Q: The target is a winged helix-turn-helix domain-containing protein from Pseudomonadota.

Target sequence: MNTRLHLARARRAWPILVRAAARRSPLTYGELTAKMGLHWRAAGWFLGVIQRHCAASGEPRLQAFAVNKQTRRPGKGYAGKRGARAHEKELDRVRAHRWSKKAPF

Starting nanobody, numbered sequentially rather than by an antibody scheme: ELQLVESGGGLVQAGGSLTVSCAASGFTFSNALMGWSRQAPGKERELVAGISNYGSAEEADTVKGRFTISRDNAKNTLYLQMNSLKPEDTAMYYCARFDIVDKTPSDVYYWGQGTQVTVSG

A: Every structure and outcome here is a computed prediction, not a laboratory measurement.

Q: The first round pairs Y54L with S56T in the binder's CDR2. How do they affect binding?

A: Predicted binding suffers, so the starting design remains the running best. Neither version can be placed reliably on the target, which leaves no contacts to explain the decline, and the two substitutions cannot be judged separately.

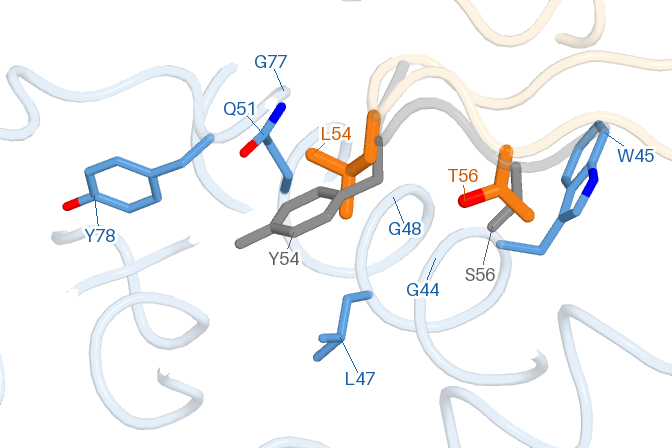
Y54L and S56T near target G44, W45, Q51 and Y78, with old side chains gray, new ones orange and target residues blue. In every panel, a dashed line is a polar contact in that particular model; the text goes by what most predictions agree on, which may be fewer bonds.

Q: Is there any binding penalty from F98G, in CDR3?

A: None is predicted, and no bonus either, so F98 stays. Glycine removes the whole aromatic side chain, but the binding mode is uncertain with or without it.

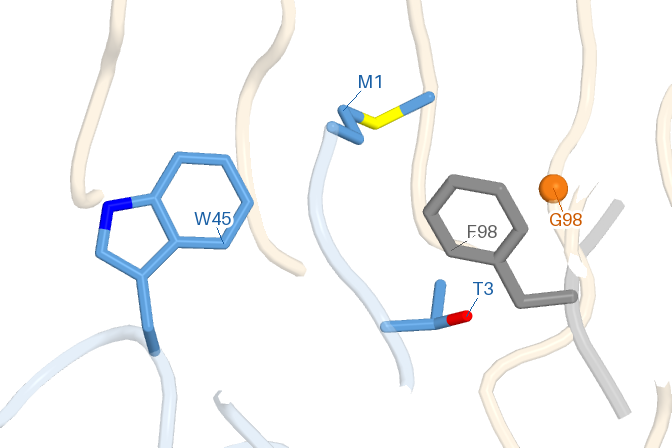
F98G with target M1, T3 and W45.

Q: Should I expect Y54R to boost binding?

A: No, expect a decline. The binder's placement is still unsettled, so contacts offer no explanation. An added positive charge may be unwelcome on this arginine-rich target, but that is only a guess.

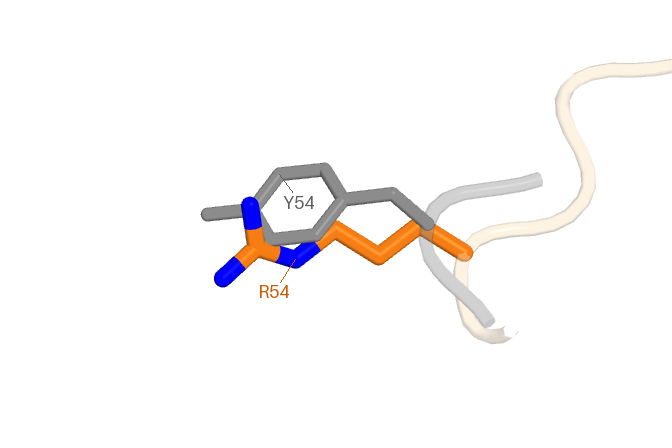
Y54R, with the old binder overlaid on the new pose and no target residue near enough to draw.

Q: Does E58F, in CDR2, leave binding intact?

A: No, it impairs predicted binding and is dropped. A carboxylate gives way to a hydrophobic ring, and without a trustworthy complex it is unclear whether lost charge or added bulk matters more.

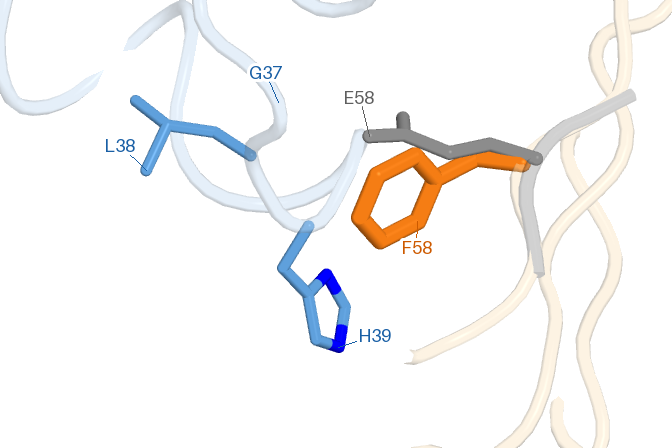
E58F near target G37, L38 and H39, with the old binder overlaid on the new pose.

Q: Does combining S52F and Y54L in CDR2 favour or disfavour binding?

A: The pair disfavours binding in the model, and the starting design still leads. One position gains a ring as the other loses one, but no dependable arrangement emerges to show which matters.

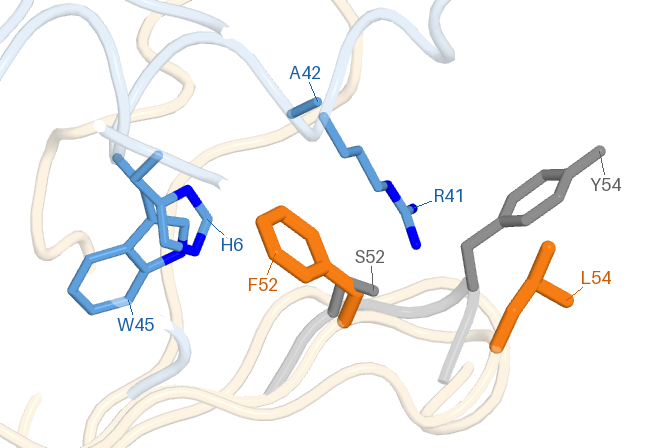
S52F and Y54L near target H6, R41, A42 and W45, with the old binder overlaid on the new pose.

Q: If the Y109D variant were made, would it lose grip on the target?

A: No, its predicted grip would tighten greatly, and it becomes the running best. The binder now takes up a well-defined position, yet D109, in CDR3, makes no consistent contact with the target, so direct contacts do not explain the gain. Aspartate might favour a more suitable loop shape or complement the target's positive charge from a distance.

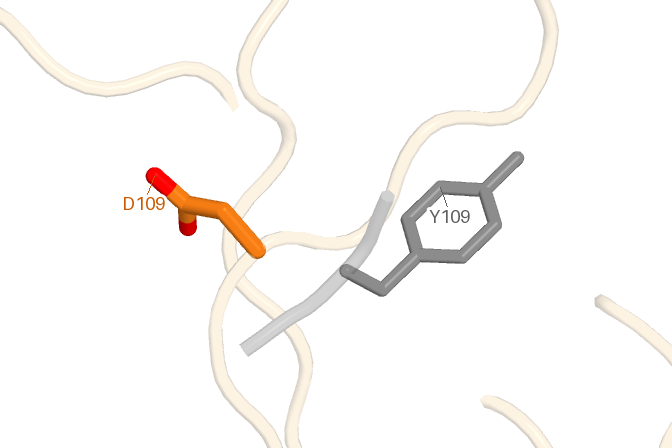
Y109D, with the old binder overlaid on the new pose and no target residue within drawing range.

Q: With D109 carried forward, what is the effect of S52A?

A: Predicted binding suffers badly. In the running best, binder S52 hydrogen-bonds to the backbone of target G44 and rests against target W45. With alanine, the complex becomes uncertain again. Since alanine is serine without the hydroxyl, that hydrogen bond appears to help seat CDR2.

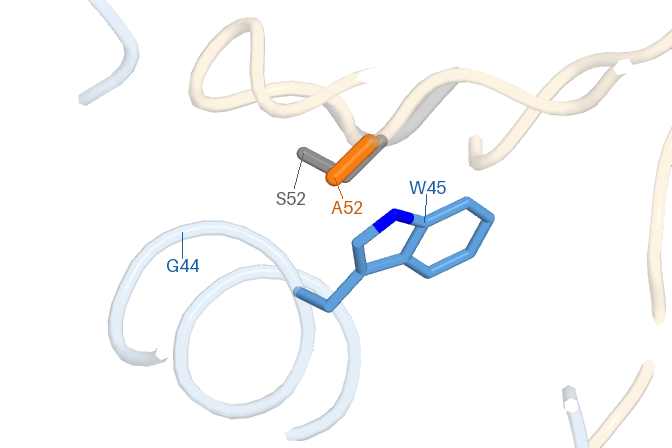
S52A with target G44 and W45.

Q: Any penalty from F98I?

A: None; it is a predicted bonus, and I98 joins the running best. F98 lies against target M1 and T3, whereas isoleucine only grazes target W45. Two salt bridges appear elsewhere, from binder D99 to target R52 and from binder D107 to target R4. The benefit may therefore come from how CDR3 settles around a smaller, branched residue. Glycine brought no gain here, though that was before Y109D.

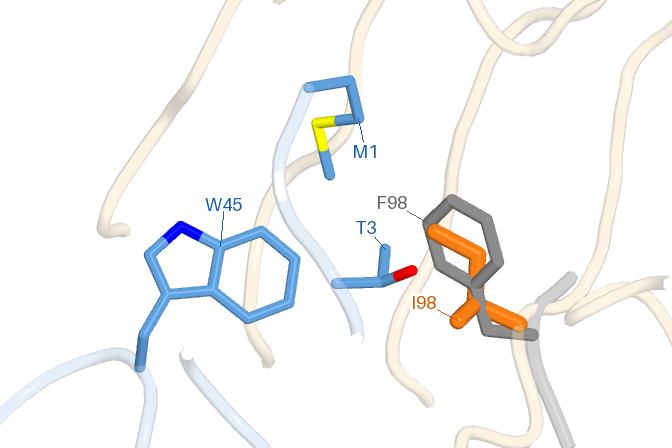
F98I with target M1, T3 and W45.

Q: Should I expect a boost from G50A together with S56I, both in CDR2?

A: No, expect binding to decline, so neither is kept. A50 presses on target M1 and W45, which glycine only brushes. I56 keeps the serine's packing against target G44 and W45, and its own backbone still hydrogen-bonds to that tryptophan. These contacts show no obvious fault, although extra bulk around target W45 is a possible cause.

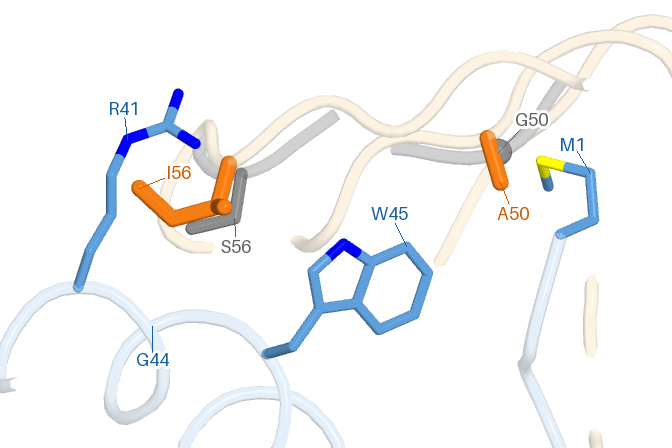
G50A and S56I with target M1, R41, G44 and W45.

Q: Does N31P, in CDR1, leave binding intact?

A: No, modelled binding is impaired. Both residues sit against target A55, and binder D107 even gains packing with target T3, so the contacts do not account for the loss. Proline restricts the backbone and removes its amide hydrogen, which may not suit this loop.

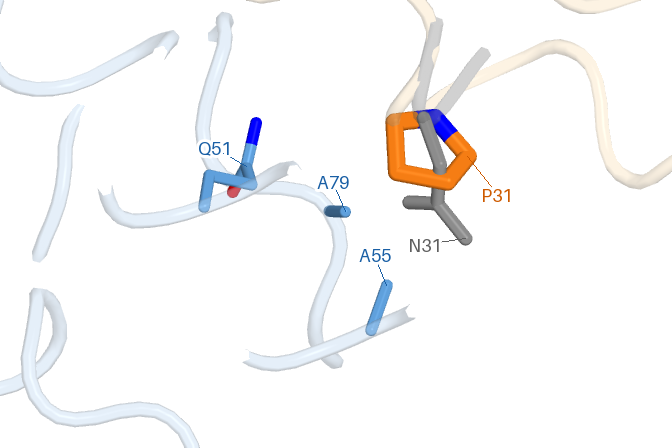
N31P with target Q51, A55 and A79.

Q: Does S52T favour or disfavour binding?

A: It strongly disfavours predicted binding. Threonine touches target G44 and W45 but, despite its hydroxyl, loses the hydrogen bond to the G44 backbone. Next door, binder N53 gives up its bond to the target G48 backbone and its packing with target G48 and Q51, and bonds to the backbone of target G77 instead.

New contacts from binder E58 to target W45 and binder D107 to target T3 do not compensate. One extra methyl group seems enough to shift CDR2 along the target helix.

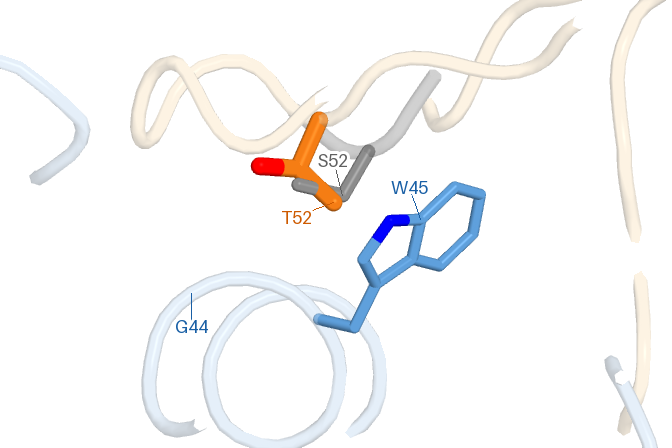
S52T with target G44 and W45.

Q: Would a variant carrying S52Q and E58L lose grip?

A: Yes, its predicted grip would loosen sharply, with no reliable binding mode left. The pair replaces both the serine that bonds to target G44 and the glutamate that packs against target M1 and hydrogen-bonds to target H6 and the target N2 backbone. Glutamine is probably too long for the first role, and leucine's side chain cannot hydrogen-bond, but their shares of the loss are unknown.

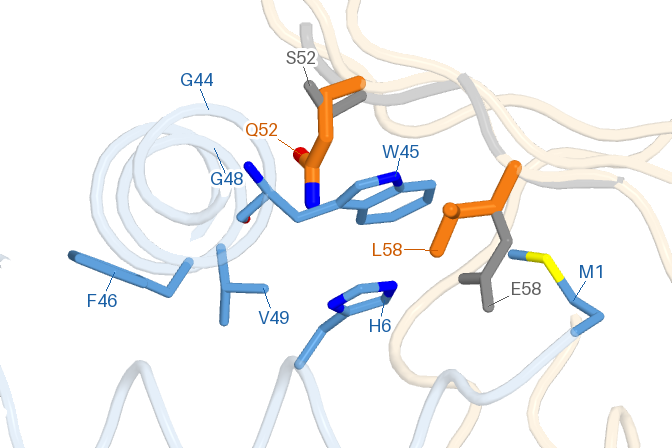
S52Q and E58L overlaid on the earlier design's pose, near target M1, H6, G44 and W45.

Q: How would you characterise N31I combined with I100M?

A: Predicted binding improves, and both enter the running best. I31 keeps the contact with target A55. In CDR3, I100 reaches target T3 and L7, while M100 reaches target H6 and W45 as well. Binder D107 also gains packing with target T3. The longer, flexible methionine plausibly fills the space between two target helices better, but neither substitution is tried alone, so the credit belongs to the pair.

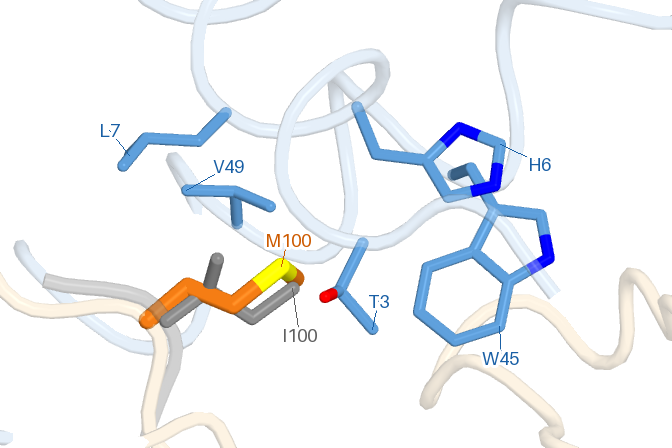
I100M with target T3, H6, L7, W45 and V49.

Q: Any binding penalty from I51N, in CDR2?

A: Yes, a penalty is predicted. Either residue only skims target W45, and the changes lie elsewhere. Binder L33 and the backbone of binder S56 lose interactions with that tryptophan, and the salt bridge from binder D99 to target R52 breaks. Binder Y54 picks up target Y29 and binder M100 picks up target V49, without making up the difference. The hydrophobic isoleucine probably supports the loop from within.

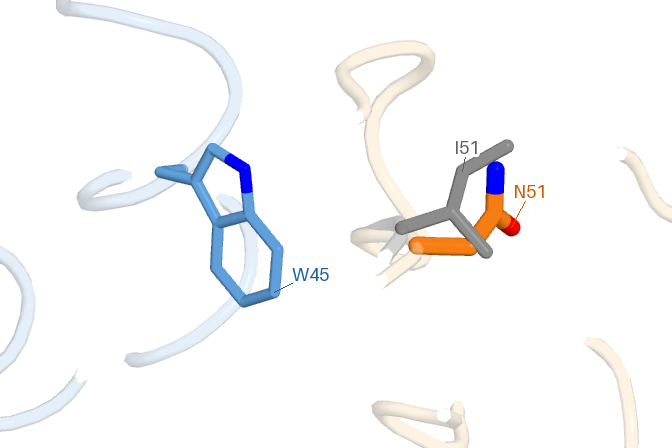
I51N with target W45.

Q: Should I expect N53F plus Y54L to boost binding?

A: No, expect a decline. Binder N53 hydrogen-bonds to target Q51 and the target G48 backbone, whereas phenylalanine only packs, against target G44, L47 and G48. Binder Y54 spreads over target G44, L47, G48, Q51, G77 and Y78, while leucine covers a smaller patch at target Y29, A43 and G44.

Binder S52 also loses its hydrogen bond, and binder S56 trades its packing for a bond to the target R41 backbone. Together these changes suggest a displaced loop.

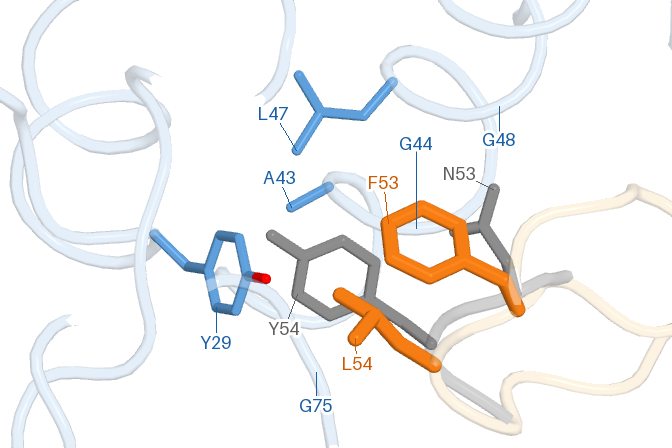
N53F and Y54L near target Y29, A43, G44, L47 and G48, with the old binder overlaid on the new pose.

Q: Do D102M and D107Y, both in CDR3, leave binding intact?

A: Yes, predicted binding is essentially untouched, and the running best stays as it is. M102 loses the aspartate's contact with target F105, and Y107 still leans on target T3 but without a hydrogen bond. Meanwhile binder M100 gains target V49, and binder R97 no longer sits near the like charge of target R52. These losses and gains may cancel.

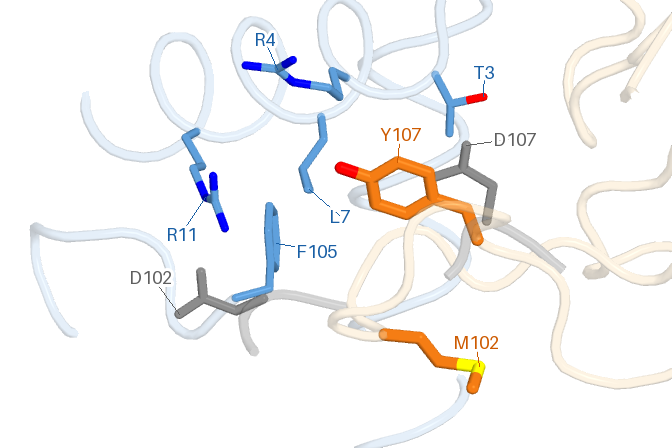
D102M and D107Y with target T3, R4, L7, R11 and F105.

Q: Does S52F on its own favour or disfavour binding?

A: It heavily disfavours binding in the model, which can no longer place the binder with confidence. The ring cannot reproduce serine's bond to the target G44 backbone and probably has no room beside target W45. Taken with alanine and threonine, this suggests the position needs both a hydroxyl and very little bulk.

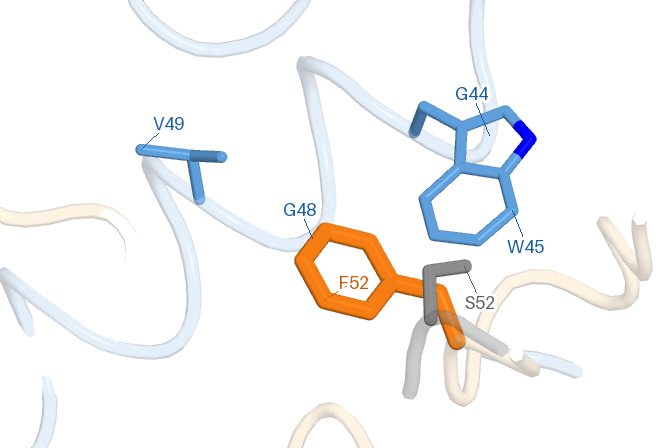
S52F with target G44, W45, G48 and V49.

Q: If the P105R variant were made, would it lose grip?

A: No, its predicted grip stays about the same, and the substitution is not adopted. Neither residue at this CDR3 position engages the target consistently, which may be why so different a side chain is tolerated.

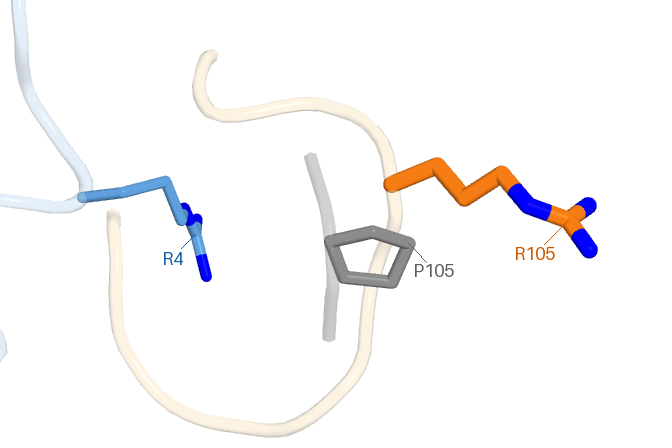
P105R with target R4.

Q: What is the effect of N53F alone?

A: Predicted binding suffers severely. The ring contacts target G44, L47, G48, Q51 and G77, but the asparagine's hydrogen bonds are gone, as is the bond from binder S52 to target G44. Binder L33 also leaves target V49 and binder Y54 leaves target L47, though binder I31 gains target A79.

Broader packing seems a poor exchange for well-placed hydrogen bonds. The loss is milder when Y54L accompanies N53F, perhaps because a smaller neighbour makes room for the ring.

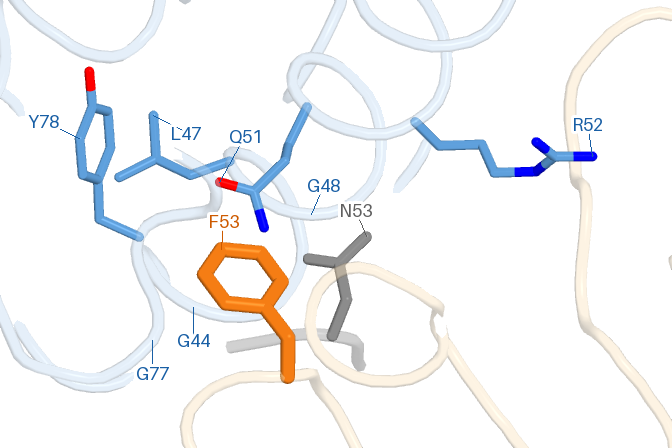
N53F with target G44, L47, G48, Q51 and G77.

Q: Which design ranks best overall?

A: The one carrying N31I, F98I, I100M and Y109D, which has a confidently modelled interface and is predicted to bind far better than the start.

Its sequence: ELQLVESGGGLVQAGGSLTVSCAASGFTFSIALMGWSRQAPGKERELVAGISNYGSAEEADTVKGRFTISRDNAKNTLYLQMNSLKPEDTAMYYCARIDMVDKTPSDVDYWGQGTQVTVSG

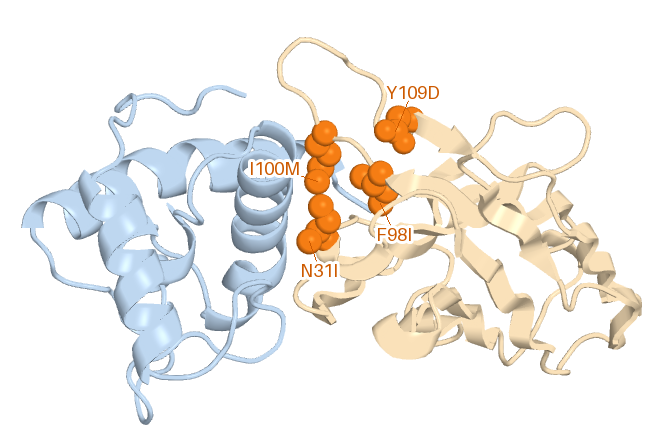
The whole final complex, with the target pale blue, the binder pale orange and side chains that differ from the start as orange spheres.

Q: What does this target want from a binder?

A: The predictions favour a CDR2 fitted closely to the target helix bearing G44, W45 and G48, where the glycines leave backbone exposed. That calls for a small serine at binder position 52 and a hydrogen-bonding asparagine at 53. Around them, the best design keeps a broad aromatic Y54, a small S56, a hydrophobic I51 and a polar E58 that bonds to the target's N-terminal residues.

In CDR1, binder L33 rests on the same helix and I31 meets target A55. In CDR3, the predictions favour isoleucine at 98 and aspartate at 109, both apparently acting indirectly. They also favour a flexible M100, tried only alongside I31, that reaches target L7 and W45, while binder D99 pairs with target R52.

Binder positions 102, 105 and 107 tolerate the substitutions tried. The predictions argue against proline at 31, asparagine at 51, enlarging 50 and 56 together and, above all, replacing S52 or trading the hydrogen bonds of N53 for an aromatic ring.